User: How can a small protein hold a surface that mixes exposed hydrophobic side chains with acidic and basic ones? The target is the [ribosomal protein bS18]-alanine N-acetyltransferase of an Oscillospiraceae bacterium, and the binder is a 91-residue minibinder.

Target sequence: MSRIDEIYYAEKCCFGEPWSLAMLESEIENPLSFIETVRRDEKTVGYALGRVVADEAELLKICVLCDYRRQGIAEKMLLELLAKMREKGAAACYLEVRSRNLPAISLYKRFGFAEVGLRKNYYHDDDAVLMKKEL

Starting binder: MVKYDVEIIKLTREELIKFKKENGLPLYRPRPEDFADKDGNLISHAEALENIKQKVKNLDPDEYELPEIFVVPTEDYKSYYALTPKPIKKQ

The two are predicted to dock like this:
Amino acid sequence: MSRIDEIYYAEKCCFGEPWSLAMLESEIENPLSFIETVRRDEKTVGYALGRVVADEAELLKICVLCDYRRQGIAEKMLLELLAKMREKGAAACYLEVRSRNLPAISLYKRFGFAEVGLRKNYYHDDDAVLMKKEL
Amino acid sequence: MVKYDVEIIKLTREELIKFKKENGLPLYRPRPEDFADKDGNLISHAEALENIKQKVKNLDPDEYELPEIFVVPTEDYKSYYALTPKPIKKQ
Repeated sequence: MSRIDEIYYAEKCCFGEPWSLAMLESEIENPLSFIETVRRDEKTVGYALGRVVADEAELLKICVLCDYRRQGIAEKMLLELLAKMREKGAAACYLEVRSRNLPAISLYKRFGFAEVGLRKNYYHDDDAVLMKKEL
Repeated sequence: MVKYDVEIIKLTREELIKFKKENGLPLYRPRPEDFADKDGNLISHAEALENIKQKVKNLDPDEYELPEIFVVPTEDYKSYYALTPKPIKKQ
């Protein structure tokens, strides 16, 4: 299984509305974007995507396979992404998260993100909470 | 319902940073979903720009609490189309 296929497998396992393989490939090839992966047992068990547009960073995706959660993997990837975002000159990092995704919101708050806005009905069946961390 | 007129300008990265600071607004960065159709097939940046323009024209203030500068990169990622919504007068 190729590295992109492993990332796509993680995407499908983690999300009810996963990106298509084409969308995932396109974002990985986006010159403004960068990816962190974690491997265990010769497979990709987590990945996270970030990008920097102008002086603003964005966390696009973060997921860890169910059997590998609660081992600090998501936290480690987020720390690495934030460091890279600072390296690329970003002044702040933004993210959008489903308002009902309380575990993710809790994780982001522990990393210093604060809620700064709401996009009602942005997702099919939920609002998007906009969160921001100064870098 | 408020409707918006949409101004589109093409900016380099440095010009976009200046434009953002002058307007005091954060950027809306299109998500990968904005570059795909409902079946997950990729669409062109020109199609994405047009779709985003229509989204911005139809913003509902009750659904958007944070005004933003919408950006769509050019195909070569050297420039950005910046879209700014302006409320238009009701008749």

Advisor: It has to cover nonpolar patches while giving any buried polar groups a partner. All structures and effects here are computed predictions for the interface, not measurements. Residues belong to the binder unless marked as the target's.

User: K20 forms salt bridges with target D55 and E56, E33 hydrogen-bonds to target W19, and L42 rests on target A22, M23 and S26. How does K20Y+E33L+L42I look for binding?

Advisor: Poor; predicted binding deteriorates. I42 keeps the packing, but Y20 trades the salt bridges for a hydrogen bond to target D55, and L33 cannot hydrogen-bond to target W19. Either polar loss could be responsible.

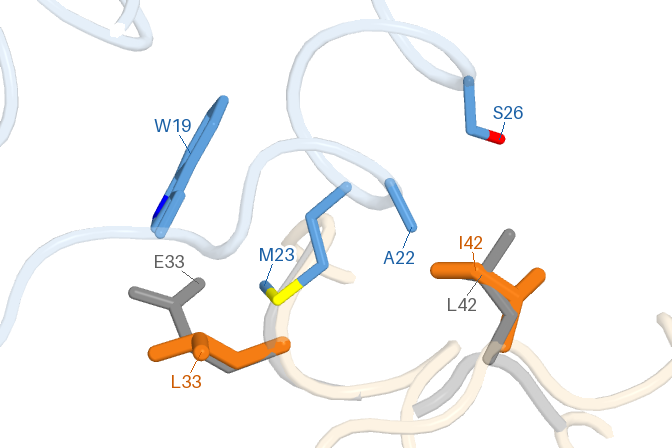
L42I and E33L beside target W19, A22, M23 and S26, with old side chains gray, new ones orange and target residues blue. Only one of the repeated predictions is pictured each time, with dashes for its possible hydrogen bonds; the description keeps to bonds found in a majority of the models.

User: Y28 lies against target R119, E68 pairs with that arginine, and E63 grazes target R119, K120 and N121. Is Y28L+E63D+E68Q expected to keep, gain or lose binding?

Advisor: Likely to keep it. L28 only brushes target R119 and Q68 loses the salt bridge, so those interactions may be dispensable. The starting design remains the current lead.

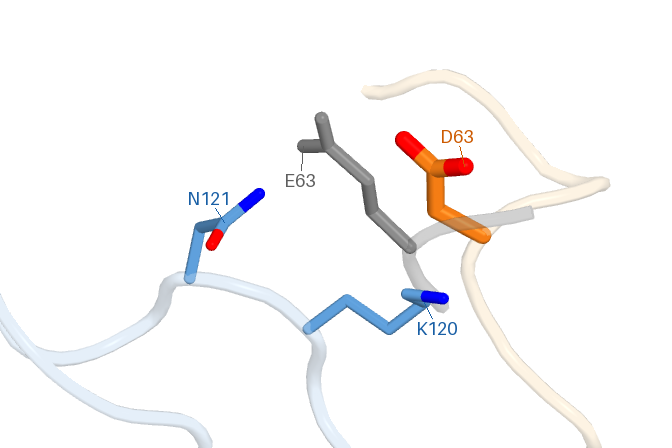
E63D near target K120 and N121.

User: Loop residue Y77 covers target N30, P31 and L32, while Y64 and K78 make no steady contact. What's the binding outcome of Y64S+Y77F+K78E?

Advisor: No meaningful shift is predicted. F77 covers the same patch, suggesting the ring matters more than its hydroxyl.

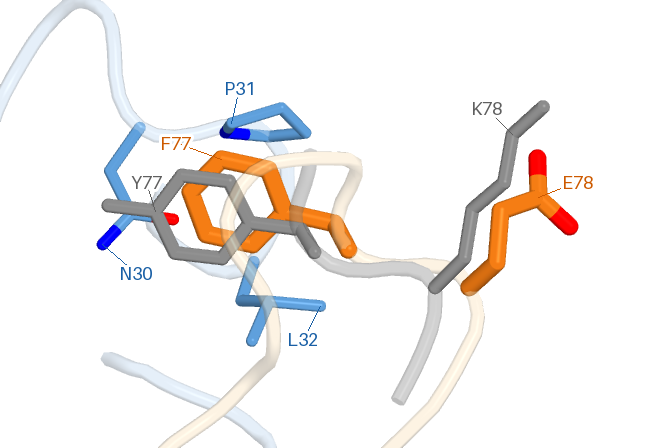
Y77F and K78E with target N30, P31 and L32.

User: A36, in a loop, sits against target M23. Would A36G tighten or loosen the grip?

Advisor: Loosen it, by prediction. Glycine scarcely reaches the methionine, and E33 stops packing there too. The methyl group probably both covers this spot and steadies the loop.

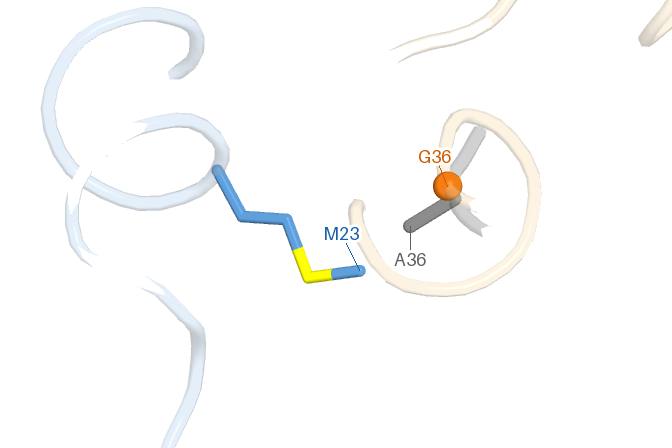
A36G beside target M23.

User: How does Y28N look, replacing the second-strand ring that lies against target R119?

Advisor: Promising: predicted binding improves, and this becomes the current lead. N28 hardly meets target R119, and R31 loses its salt bridge to target E58, so the contacts don't explain the gain.

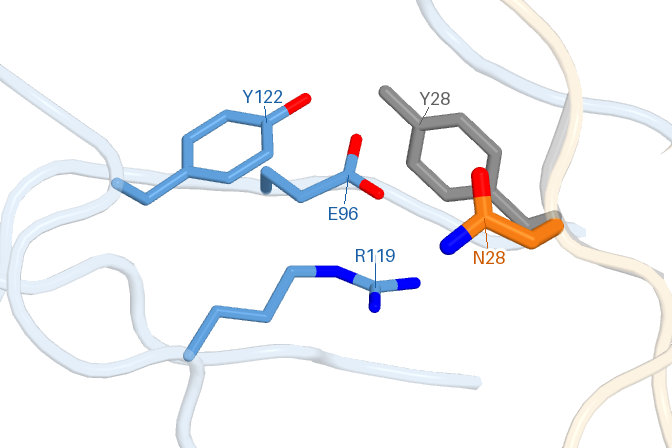
Y28N with target E96, R119 and Y122.

User: V71, on the third strand, just grazes target V53. Should V71F keep, gain or lose binding?

Advisor: Likely to lose a great deal. The ring reaches target V53, but L27 loses its backbone hydrogen bond to target E56, and R29 moves off that valine and close to the like-charged target R119. The added bulk seems to displace its neighbors.

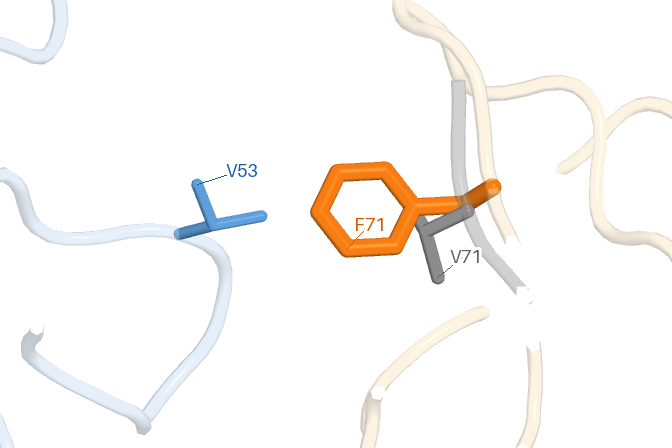
V71F beside target V53.

User: The backbone of loop residue P30 hydrogen-bonds to target R51. What's the outcome of P30M?

Advisor: A predicted reduction. M30 keeps the bond and adds packing on that arginine, but R29 gives up target V53, E56 and Y94 for backbone bonds to target L59 and L60. Removing proline's constraint may let the neighboring R29 rearrange unfavorably.

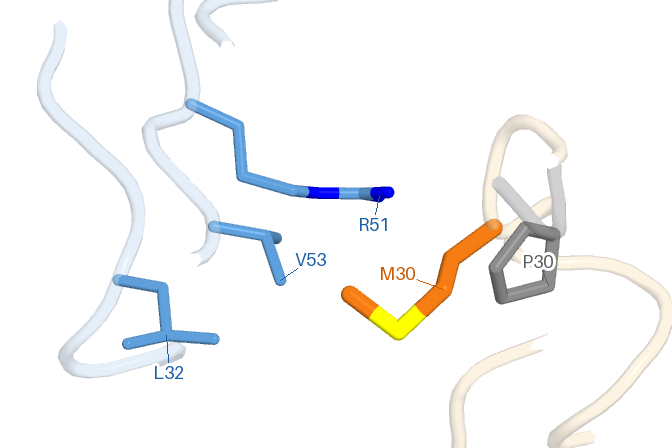
P30M with target L32, R51 and V53.

User: R13, on the first helix, rests on target A54 and hydrogen-bonds to its backbone. Would R13M tighten or loosen the grip?

Advisor: Loosen it, in the model. M13 loses the hydrogen bond and spreads over target L32, V53 and A54, while Y77 leaves target L32 and I17 leaves target D55. The methionine may be intruding on existing packing.

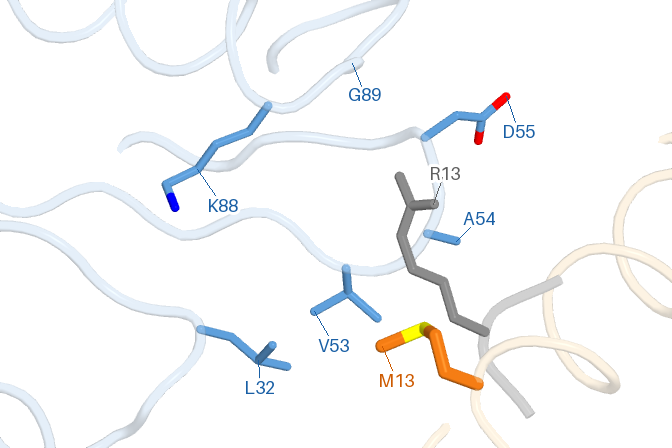
R13M among target L32, V53, A54, D55, K88 and G89.

User: Loop residue E65 has no steady target contact. How does E65Y look?

Advisor: Unremarkable, with predicted binding unchanged. The tyrosine finds no partner either, and the current lead stays.

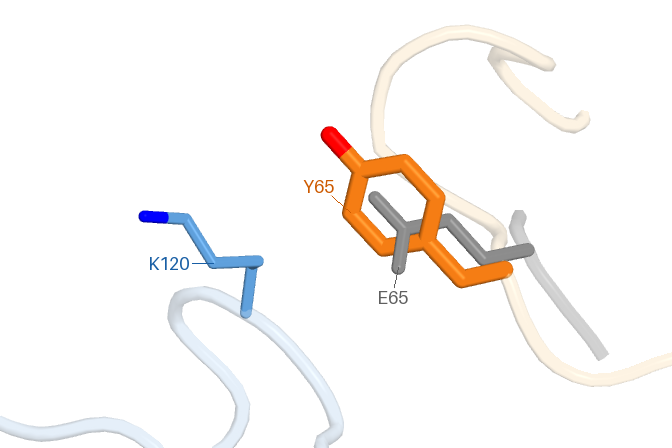
E65Y near target K120.

User: R13 holds target A54, P26 skims target E56 and Y94, and E63 skims target K120 and N121. Is R13S+P26I+E63Y expected to keep, gain or lose binding?

Advisor: Likely to keep it. S13 nearly lets go of target A54, I26 settles on target Y94, and Y63 brushes target R119, K120 and Y122. Gains and losses may cancel, or each may be small.

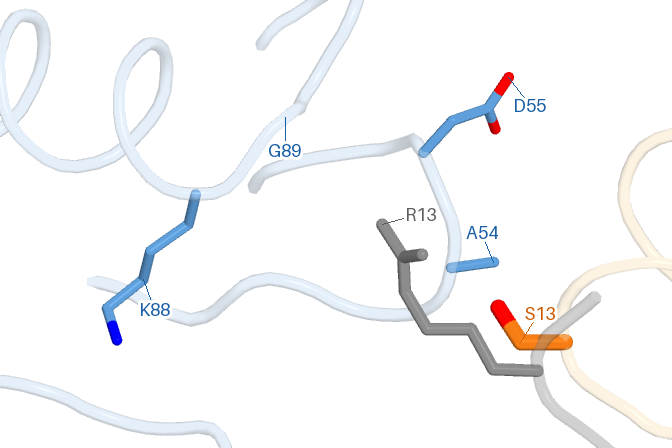
R13S with target A54, D55, K88 and G89.

User: L27 lies on target E56 and hydrogen-bonds to it through its backbone, R13 holds target A54, and K20 pairs with target D55 and E56. What's the outcome of R13Y+K20Q+L27Y?

Advisor: A large predicted reduction. Q20 hydrogen-bonds to target D55 but forms no salt bridge, and both new tyrosines press on target V53, which Y80 leaves. Lost charge and crowding are both plausible causes.

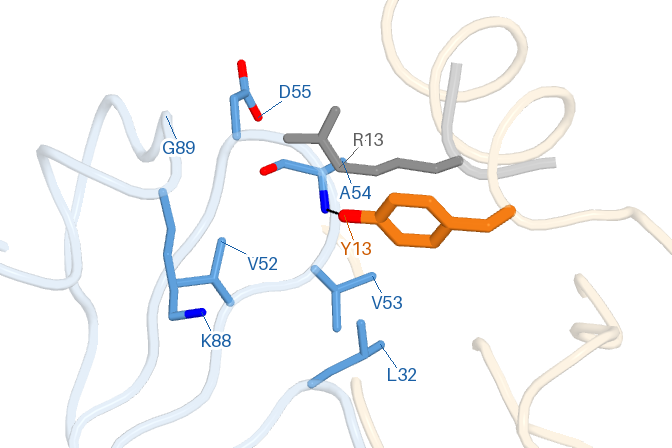
R13Y among target L32, V52, V53, A54, D55, K88 and G89.

User: I17 lies on target A54 and D55, R31 packs and hydrogen-bonds with target Y122, and L42 covers target A22, M23 and S26. Would I17N+R31A+L42I tighten or loosen the grip?

Advisor: The prediction is looser. N17 adds a hydrogen bond to the target D55 backbone and I42 keeps its contacts, but A31 reaches nothing. Losing the arginine is a reasonable suspect, though not tested alone.

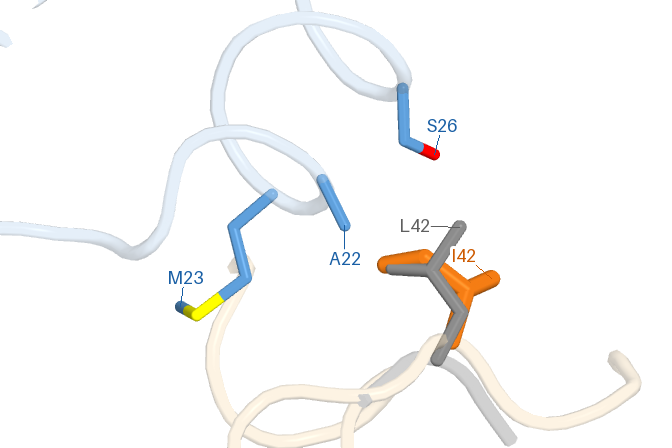
L42I against target A22, M23 and S26.

User: How does I17Y+L27Y+E68D look, given that I17 touches target A54 and D55, L27 bonds to target E56, and E68 pairs with target R119?

Advisor: Very poor; predicted binding deteriorates sharply. Y27 loses the backbone hydrogen bond, the shorter D68 misses target R119, and R13 and L16 come off target A54. Since a mutant carrying E68Q holds up, the bulky rings are likelier culprits.

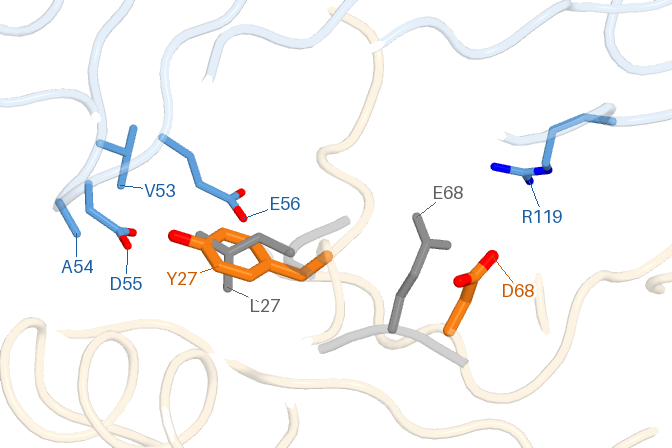
L27Y and E68D with target V53, A54, D55, E56 and R119.

User: L16, on the first helix, sits against target A54. Should L16A keep, gain or lose binding?

Advisor: Likely to lose it heavily. Alanine hardly reaches target A54, while R29 leaves target Y94 and E68 leaves target R119. Such distant effects suggest that leucine also supports the binder's shape.

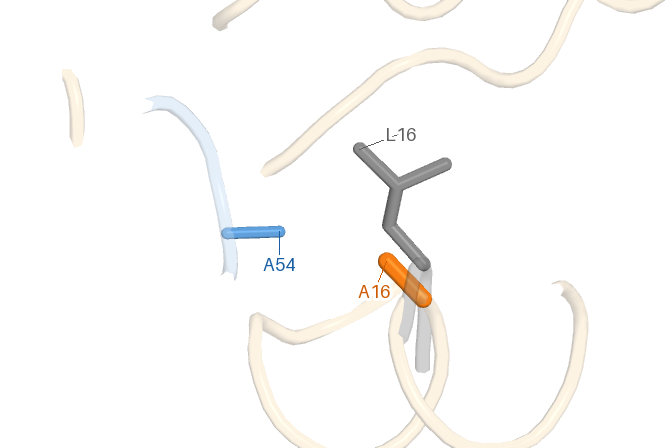
L16A beside target A54.

User: Loop residue R29 lies across target V53, E58 and Y94, with salt bridges to target E56 and E58. P26 skims target E56 and Y94, and E63 skims target K120 and N121. What's the outcome of P26I+R29P+E63Y?

Advisor: A predicted improvement, making this the current lead. I26 covers target Y94, P29 sits on target V53 and E58, and Y63 lies against target R119 and Y122. R31 now pairs with target E58, despite nearing target R51. Proline may stiffen the loop usefully, but the earlier mutant with P26I+E63Y also carries R13S, so R29P isn't isolated.

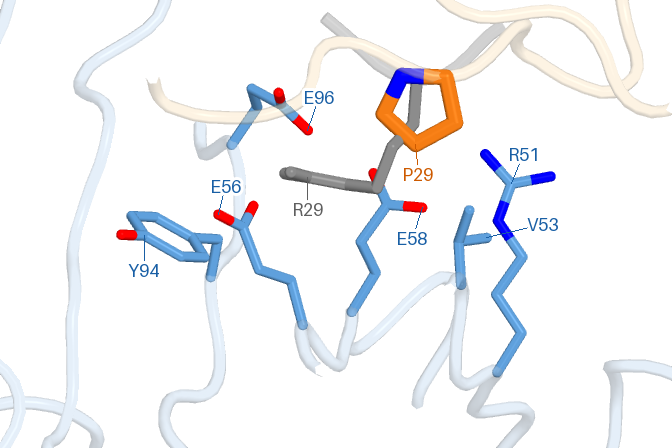
R29P with target R51, V53, E56, E58, Y94 and E96.

User: I9 and K53 make no steady contact, while R13 still holds target A54. Would I9L+R13S+K53I tighten or loosen the grip?

Advisor: Neither, likely. L9 and I53 stay clear of the target, and S13 gives up the hydrogen bond, which therefore seems nonessential.

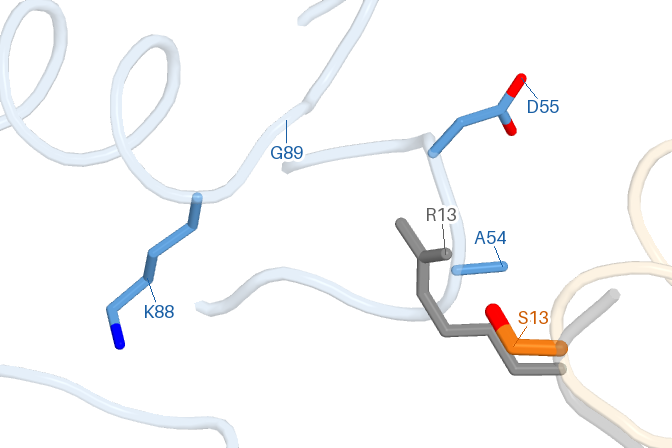
R13S near target A54, D55, K88 and G89.

User: K10 has no steady contact, L25 grazes target E56, and P30's backbone bonds to target R51. How does K10E+L25M+P30M look?

Advisor: Unremarkable, with predicted binding unchanged. M30 keeps the backbone bond. P30M may be tolerated now because position 29 is proline, leaving no arginine there to displace, though the accompanying mutations could contribute.

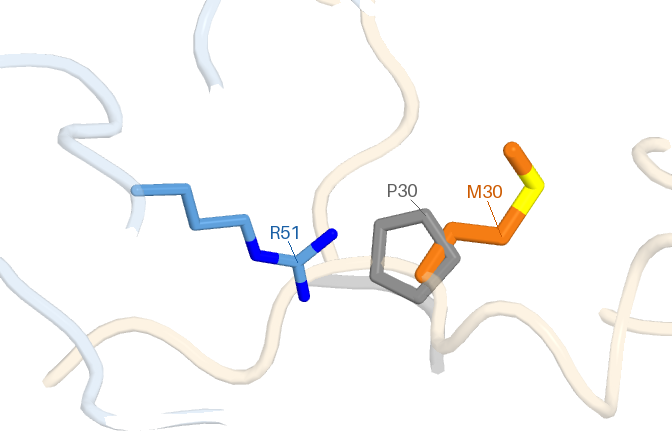
P30M beside target R51.

User: Loop residues L25, Y64 and E65 only brush target E56, R119 and L118, respectively. Is L25M+Y64P+E65S expected to keep, gain or lose binding?

Advisor: Likely to keep it. M25 and P64 remain peripheral and S65 makes no steady contact, so the current lead stands.

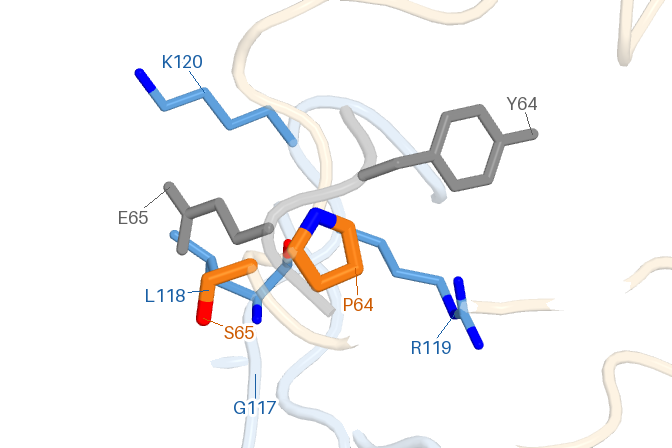
Y64P and E65S with target G117, L118, R119 and K120.

User: Which design comes out best, and what does this target want?

Advisor: The best carries P26I+Y28N+R29P+E63Y, with a confidently modelled interface and far better predicted binding than the start.

Its sequence: MVKYDVEIIKLTREELIKFKKENGLILNPPRPEDFADKDGNLISHAEALENIKQKVKNLDPDYYELPEIFVVPTEDYKSYYALTPKPIKKQ

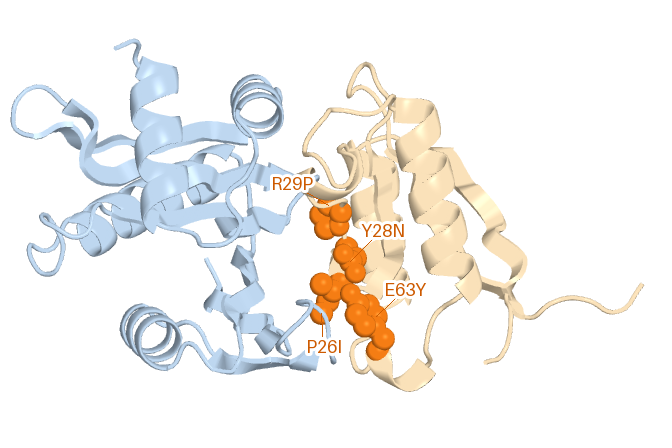
The final complex, target pale blue and binder pale orange, with side chains that differ from the start as orange spheres.

The predictions favor a close aliphatic fit around target V53 to E56, using L16, I17 and L27, with V71 kept small and K20 supplying positive charge for target D55 and E56. They favor retaining the backbone hydrogen bonds from position 27 to target E56 and position 30 to target R51, along with R31 near target E58 and E96.

Target M23 suits the methyl of A36, with L42 alongside and E33 bonding to target W19, while target N30 to L32 accepts either tyrosine or phenylalanine at 77. Asparagine beats tyrosine at 28, and I26, P29 and Y63 are favored as a set. Positions 64 and 65 appear permissive.

The predictions argue against shrinking L16 or A36 and against placing methionine at 13 or phenylalanine at 71. With less certainty, since these changes come in combinations, they also disfavor tyrosine at 13, 17 or 27 and removing the charge at 20.